# Fitting a minibinder to a TfoX N-terminal domain

How can a small helical protein cover exposed aromatic and methionine side chains while accommodating the charged groups and loop backbone around them? That is the problem posed by this site on a TfoX N-terminal domain-containing protein from Cystobacterineae.

Target sequence: MPQMDSYTQYTLELLEPLGAVQTRFMFGGWGFSYGGRMFGLIVDGRFYLKTDELTRPAFEAAGCTQWVYDNGKGKPPVAMPYFTPPADAADDARELLPWARRAVEAAQRAAAKKKKPSGAKKAAAKKAPAAKKAPAKKKAPAAKKKTALKRS

Starting minibinder, 66 residues: QDLGDFLKSPAMSGDLEDQVREIKRRIRQGASKRFIRLAIMYLYLEGNIDSPEFKRAVAELRKHLQ

Structure prediction before any mutation:
């Protein structure tokens, strides 16, 4: 069980005004969650807050840095919807709080979208008829080319 | 492989079951441990991490990192 480093512990202390923040070690960093939903993370020694369409403009206007994942040589990087807080808020719990609240709210909105029942998901599922129970047939999309590679 | 291609997969727009199925498919196709760690991180970023279903799914995927 990895121990929490000083920077992660300090960040958690700054977030105390939110209340019930939980931390979780994740492969190369730490996640911060509220109500079972991740709203922040530390990756490569930097703290990022979750954003969405409603909050992203405020982070961009404040000059915050977006988390960009290096997708490998020759591939475009992947811009994740996570931004640092403004530099002057990064070490001040009072200044950080409104930014952290925006992140929690973005996470809550994202969770609400996933809980909506959707006929669109049922329609998409009919193109992948898992109910057919034909795994031995190597269902055409998965088995076409890769099975041939392994069998040679 | 790459995270951008993974995130564009139709399964990633689906529920947890769809997402896990796609991750397992890529594991069977020889996905690297780096990919598996990133895919699990993505599940944490978007999922209900307190649900028993989520915890079971992550625990199973983590076995591929041992």
């Amino acid at each position: 069980m990895p121990q929490m480093d000083s920077y992660t512990q300090y960040t958690l202390e700054l977030l105390e005004p939110l209340g019930a923040v939980q931390t979780r070690f994740m492969f190369g960093g730490w996640g911060f969650s509220y109500g079972g939903r991740m709203f922040g993370l530390i990756v490569d020694g930097r703290f990022y807050l979750k954003t969405d369409e409603l909050t992203r403009p405020a982070f961009e206007a404040a000059g915050c840095t977006q988390w960009v994942y290096d997708n490998g040589k020759g591939k475009p990087p992947v811009a994740m919807p996570y931004f640092t807080p403004p530099a002057d808020a990064a070490d001040d719990a009072r200044e950080l709080l409104p930014w952290a609240r925006r992140a929690v709210e973005a996470a809550q909105r994202a969770a609400a979208k996933k809980k909506k029942p959707s006929g669109a998901k049922k329609a998409a599922a009919k193109k992948a008829p898992a109910a057919k129970k034909a795994p031995a047939k190597k269902k055409a999309p998965a088995a076409k080319k890769k099975t041939a590679l392994k069998r040679s | 492989q790459d995270l951008g291609d993974f995130l564009k997969s139709p399964a990633m727009s689906g529920d947890l079951e769809d997402q896990v199925r796609e991750i397992k498919r890529r594991i069977r196709q020889g996905a690297s441990k780096r990919f598996i760690r990133l895919a699990i991180m993505y599940l944490y970023l978007e999922g209900n991490i307190d649900s028993p279903e989520f915890k079971r799914a992550v625990a199973e995927l983590r076995k591929h990192l041992q």

Every structure here is a computer model, and every effect on binding is predicted from those models rather than measured. Each candidate is made from the best design so far and compared with it.

## 1. I49S

Q: What does I49S do in the binder loop after helix 3?

A: Predicted affinity falls sharply. Ile49 rests against target Gly36, and their backbones share a hydrogen bond. Serine loses both interactions, suggesting that a larger side chain helps seat this loop. Binder Glu46 also loses its salt bridge to target Lys50.

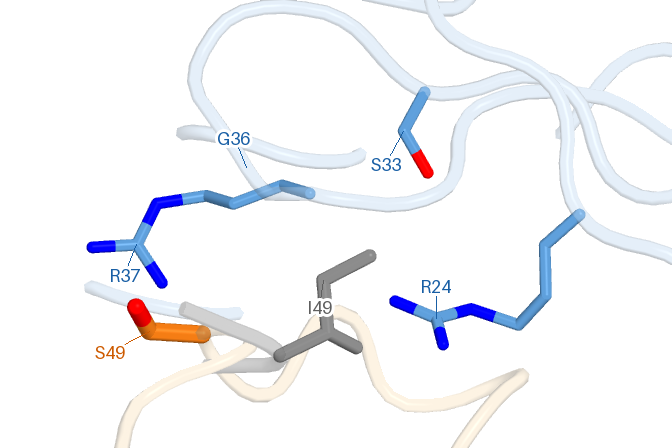
I49S beside target Arg24, Gly36 and Arg37, with the old side chain gray, the new one orange and target residues blue. Here and below, any dashes link polar atoms that lie close in one sampled model; the text counts only contacts that most of the models share.

## 2. G47N+I49L

Q: How does G47N+I49L fare in the same loop?

A: The pair is predicted to improve binding and is carried forward. Leu49 preserves the packing and backbone bond with target Gly36, while Asn47 gives up glycine's backbone hydrogen bond to target Arg37. These contacts do not explain the gain, and neither substitution can be credited alone.

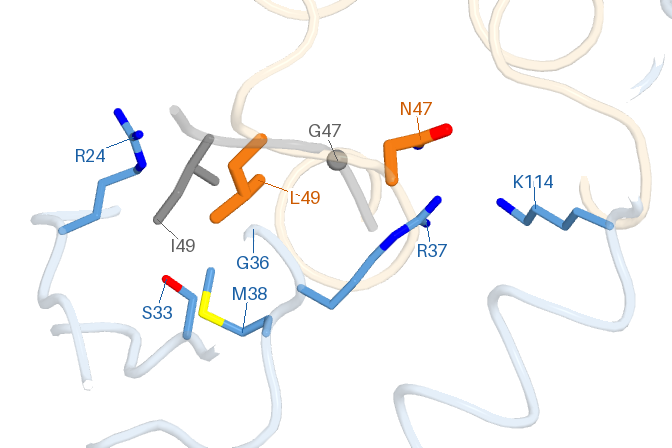
G47N+I49L near target Arg24, Gly36, Arg37 and Lys114.

## 3. D15Y+L65I

Q: What follows from D15Y+L65I, in a loop and helix 4 respectively?

A: Predicted affinity falls. Unlike aspartate, Tyr15 lies against target Lys114, Lys115 and Lys116. However, binder positions 65 and 62 both lose contact with target Phe27. Covering that ring may matter more than reaching the lysines.

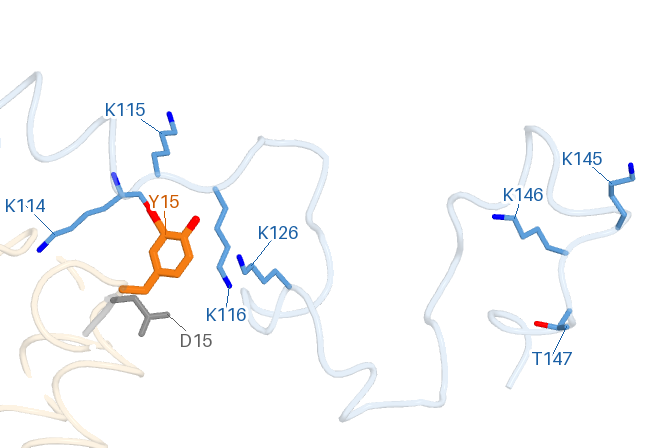
D15Y with target residues including Lys114, Lys115 and Lys116.

## 4. L3V+Y44R

Q: What happens with L3V+Y44R, in helices 1 and 3?

A: This candidate is predicted to impair binding. The shorter Val3 loses leucine's contact with target Tyr69. Tyr44 lies against target Arg24, Met26 and Met38, whereas Arg44 meets target Phe27, and the binder shifts position. Either loss of packing could contribute.

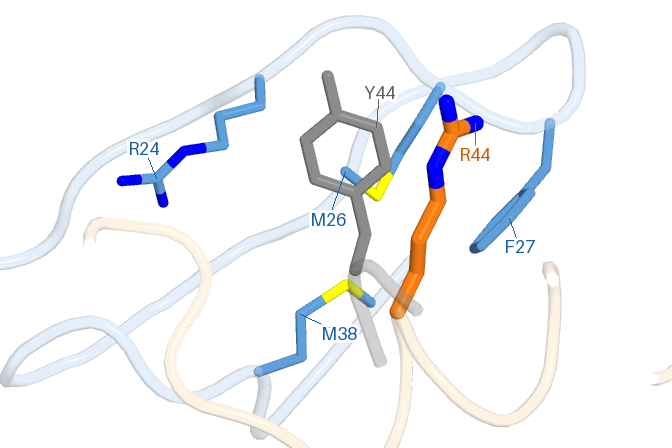
Y44R among target Arg24, Met26, Phe27 and Met38.

## 5. L3F+L38M

Q: How do those helices respond to L3F+L38M?

A: Predicted affinity rises, and both substitutions are kept. Each original leucine touches target Tyr69. Phe3 retains that contact, adds target Val78 and Met80, and forms a backbone hydrogen bond to target Asn71. Binder Met38 spans target Trp67 and Tyr69. A broad ring and a long, flexible chain plausibly cover this hydrophobic patch more fully.

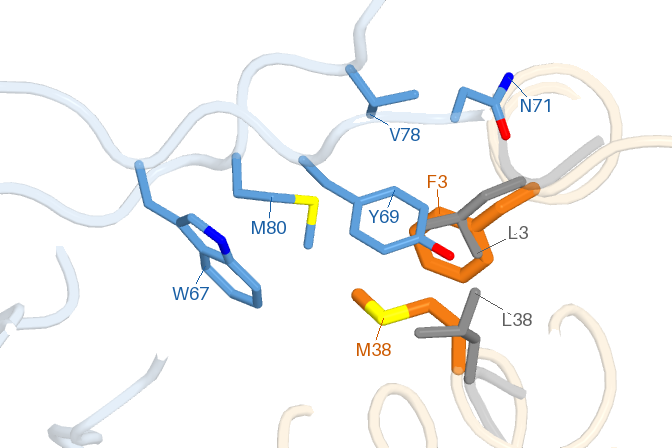
L3F+L38M with target Trp67, Tyr69, Asn71, Val78 and Met80.

## 6. L45M+D50K

Q: What is the effect of L45M+D50K, in helix 3 and the following loop?

A: Predicted affinity is essentially unchanged, and the pair is not adopted. Met45 adds target Met38 and Met80 to leucine's partners, Trp67 and Tyr82. Binder Lys50 settles against target Gly36, which aspartate only grazes. Binder Met41 loses target Trp67, however, so gains and losses may cancel.

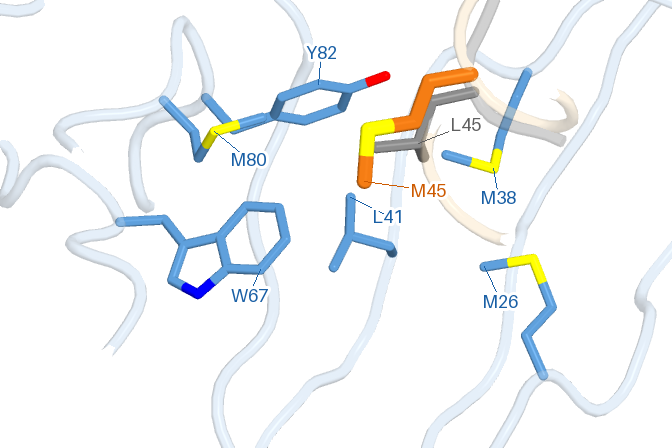
L45M among target Met38, Trp67, Met80 and Tyr82.

## 7. L49S

Q: What does the loop substitution L49S do?

A: It is predicted to impair binding. Leu49 contacts target Arg24, Gly36 and Met38 and pairs with the Gly36 backbone. Serine trades all this for a hydrogen bond to Arg24. As in candidate 1, a small polar residue seems a poor anchor here.

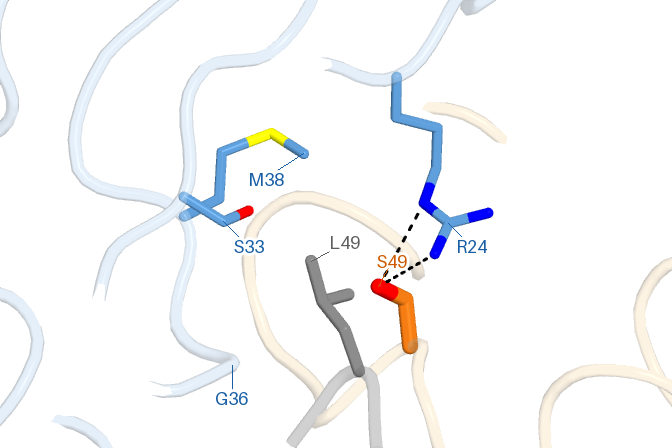
L49S beside target Arg24, Ser33, Gly36 and Met38.

## 8. N48D

Q: Does adding negative charge with N48D matter?

A: Predicted binding stays about level, so Asn48 remains. This loop residue only brushes target Gly36 and Arg37, and aspartate only brushes Gly36. No salt bridge forms with the arginine, which may be why the charge makes little difference.

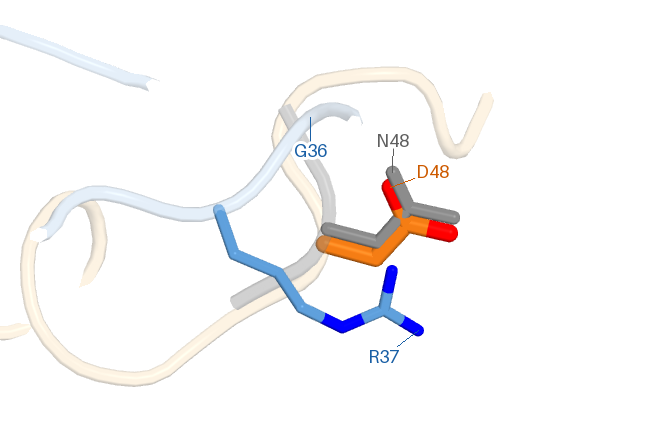
N48D near target Gly36 and Arg37.

## 9. F6L

Q: How does F6L in helix 1 fare?

A: Predicted affinity rises, and Leu6 joins the best design so far. Neither side chain makes a lasting contact with the target, but binder Tyr42 now rests on target Met80. The benefit may be indirect, through repacking within the binder.

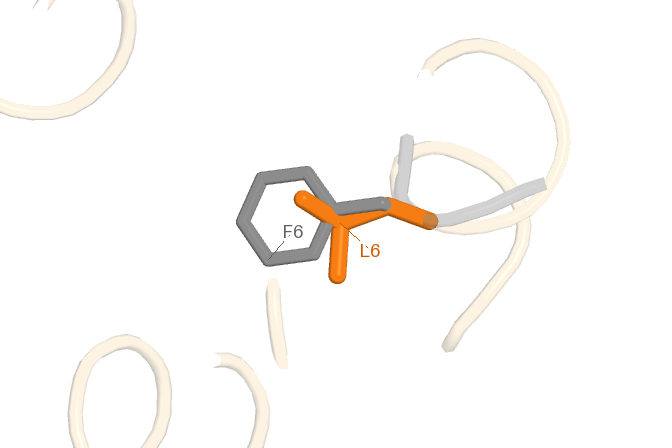
F6L, with no target residue close enough to be drawn.

## 10. E46F+N48D

Q: What comes of E46F+N48D, around the end of helix 3?

A: The pair is predicted to impair binding severely. Phe46 keeps the backbone hydrogen bond to target Lys114 but loses glutamate's salt bridge with target Lys50. It touches target Met80, while binder Tyr42 loses that contact. Position 48 remains peripheral. Since N48D alone is about neutral in candidate 8, E46F is the likelier cause.

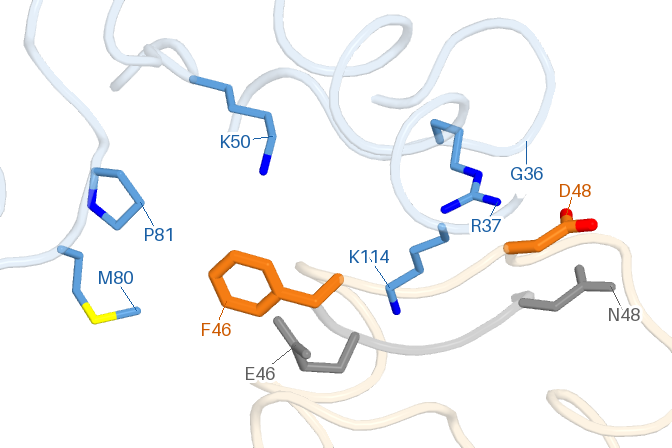
E46F+N48D with target Arg37, Lys50, Met80 and Lys114.

## 11. Q1E+R34F

Q: What does Q1E+R34F do, at the N-terminus and in helix 3?

A: Predicted affinity falls steeply. Position 1 skims the target with either residue. Phe34 exchanges arginine's hydrogen bond to the target Asp70 backbone for packing on target Tyr69. Binder Phe3 and Met38 lose target Val78 and Trp67, respectively. The new ring may disturb its neighbours, though its effect is not isolated.

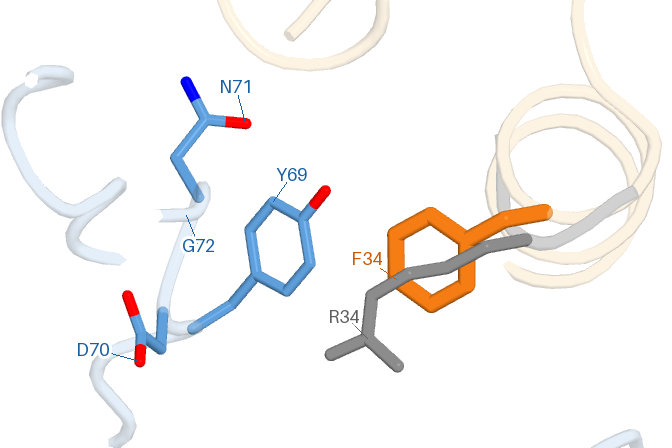
R34F beside target Tyr69, Asp70, Asn71 and Gly72.

## 12. M38L

Q: What happens when M38L restores the original helix 3 residue?

A: The reversal is predicted to impair binding. Leucine touches target Tyr69 but misses Trp67, and binder Phe3 loses its contacts with target Asn71 and Val78. This isolates a benefit of methionine in the current design, probably from its longer reach.

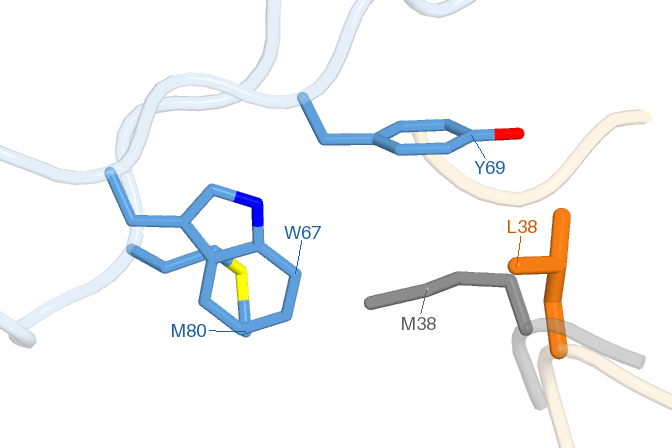
M38L with target Trp67, Tyr69 and Met80.

## 13. L49H

Q: How does the loop respond to L49H?

A: Predicted affinity falls. Histidine keeps leucine's packing and backbone pairing with target Gly36, and adds hydrogen bonds to target Ser33 and the Gly36 backbone. The contacts alone do not explain the decline. Removing water from a polar ring may cost more than those bonds repay.

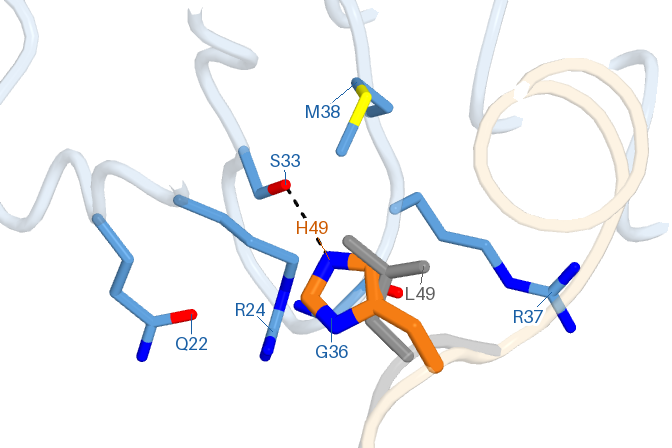
L49H near target Arg24, Ser33, Gly36 and Met38.

## 14. S13A+M38L

Q: What is the result of S13A+M38L?

A: Together they are predicted to impair binding. Loop position 13 has no stable target contact with either residue. Leu38 again keeps target Tyr69 and loses Trp67, while binder Arg34 loses its bond to target Asp70. Candidate 12 suggests that M38L is enough to account for the decline.

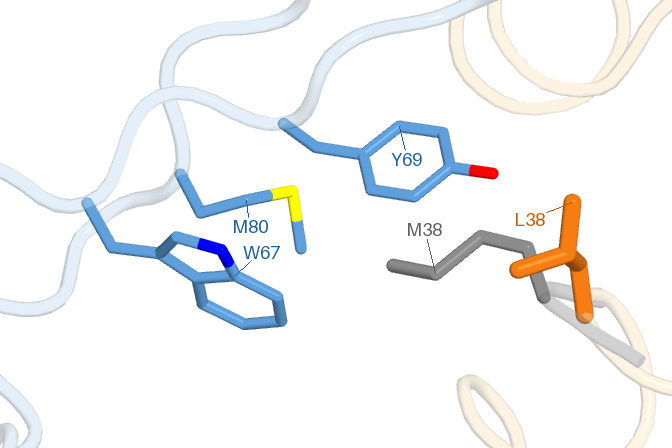
M38L beside target Trp67, Tyr69 and Met80.

## 15. R34Y

Q: How does R34Y fare in helix 3?

A: Predicted affinity falls. Tyrosine contacts target Phe27 and hydrogen-bonds to target Tyr69, but arginine's bond to the target Asp70 backbone disappears. Binder Phe3 and Met38 lose the same packing as in candidate 11. A slender hydrogen-bond donor appears to fit better than either ring.

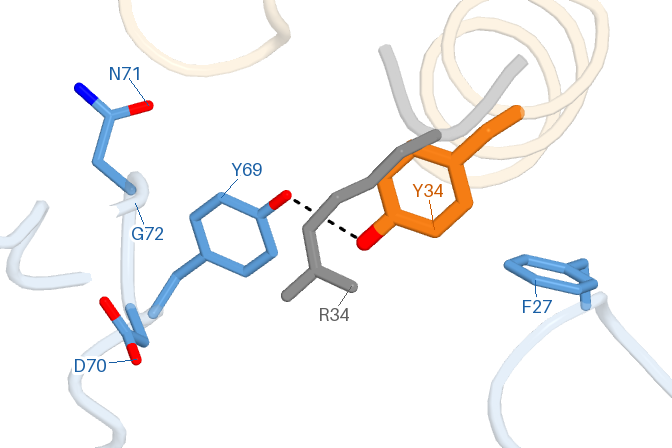
R34Y with target Phe27, Tyr69, Asp70 and Asn71.

## 16. R37I+M41Q

Q: What does R37I+M41Q do in the middle of helix 3?

A: This pair is predicted to impair binding. Binder position 37 touches target Phe27 either way. Met41 lies against target Met26 and Trp67, whereas Gln41 leaves Trp67 to pack against target Met26 and Phe27 and hydrogen-bond to their backbone. Binder Met38 also loses Trp67, so uncovering that ring may outweigh the new bonds.

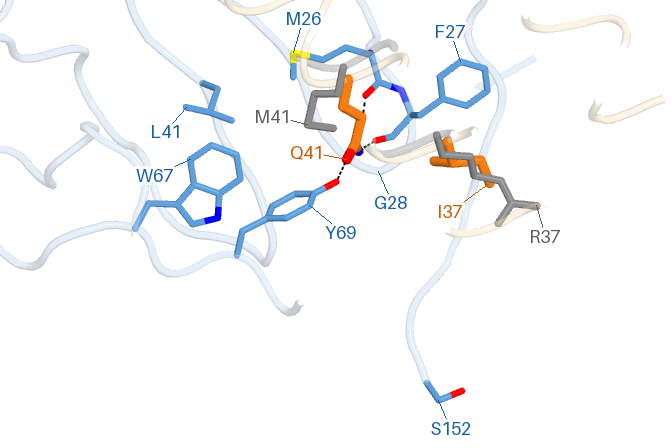
R37I+M41Q near target Met26, Phe27, Trp67 and Tyr69.

## The resulting design

Candidate 9 is the best overall. It carries L3F+F6L+L38M+G47N+I49L, has a confidently modelled interface and is predicted to bind far better than the starting design.

Final sequence: QDFGDLLKSPAMSGDLEDQVREIKRRIRQGASKRFIRMAIMYLYLENNLDSPEFKRAVAELRKHLQ

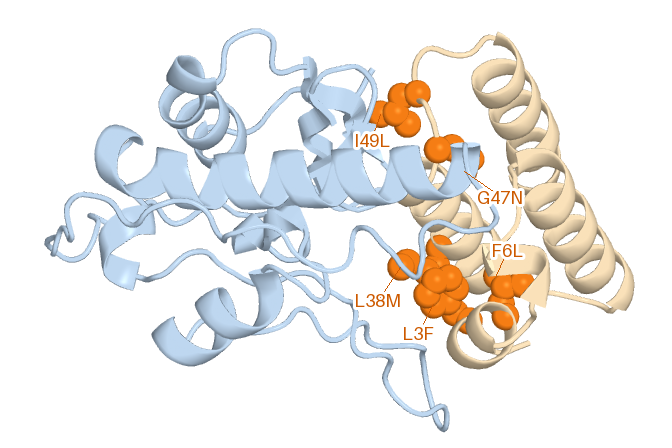
The whole final complex, with the target pale blue, the binder pale orange and side chains that differ from the start as orange spheres.

## What this target wants from a binder

The predictions favor broad hydrophobic coverage of target Trp67, Tyr69, Val78, Met80 and Tyr82. Binder Phe3 supplies it together with Met38, Met41, Tyr42 and Leu45 on helix 3, and methionine is preferred to leucine at position 38. Binder Tyr44 covers target Arg24, Met26 and Met38, while binder Arg37, Ile40, Arg62 and Leu65 surround target Phe27.

Around this core, they favor binder Arg34 donating a hydrogen bond to the target Asp70 backbone, acidic Glu46 pairing with target Lys50, and an aliphatic residue at position 49 against target Gly36. Away from direct contact, leucine is preferred to phenylalanine at binder position 6.

The binder changes they disfavor are polar residues at 49, aromatic rings at 34 and, on evidence from paired substitutions, loss of the acid at 46 or of the packing at 3, 41, 44 and 65. An added hydrogen bond or contact does not by itself mean higher predicted affinity.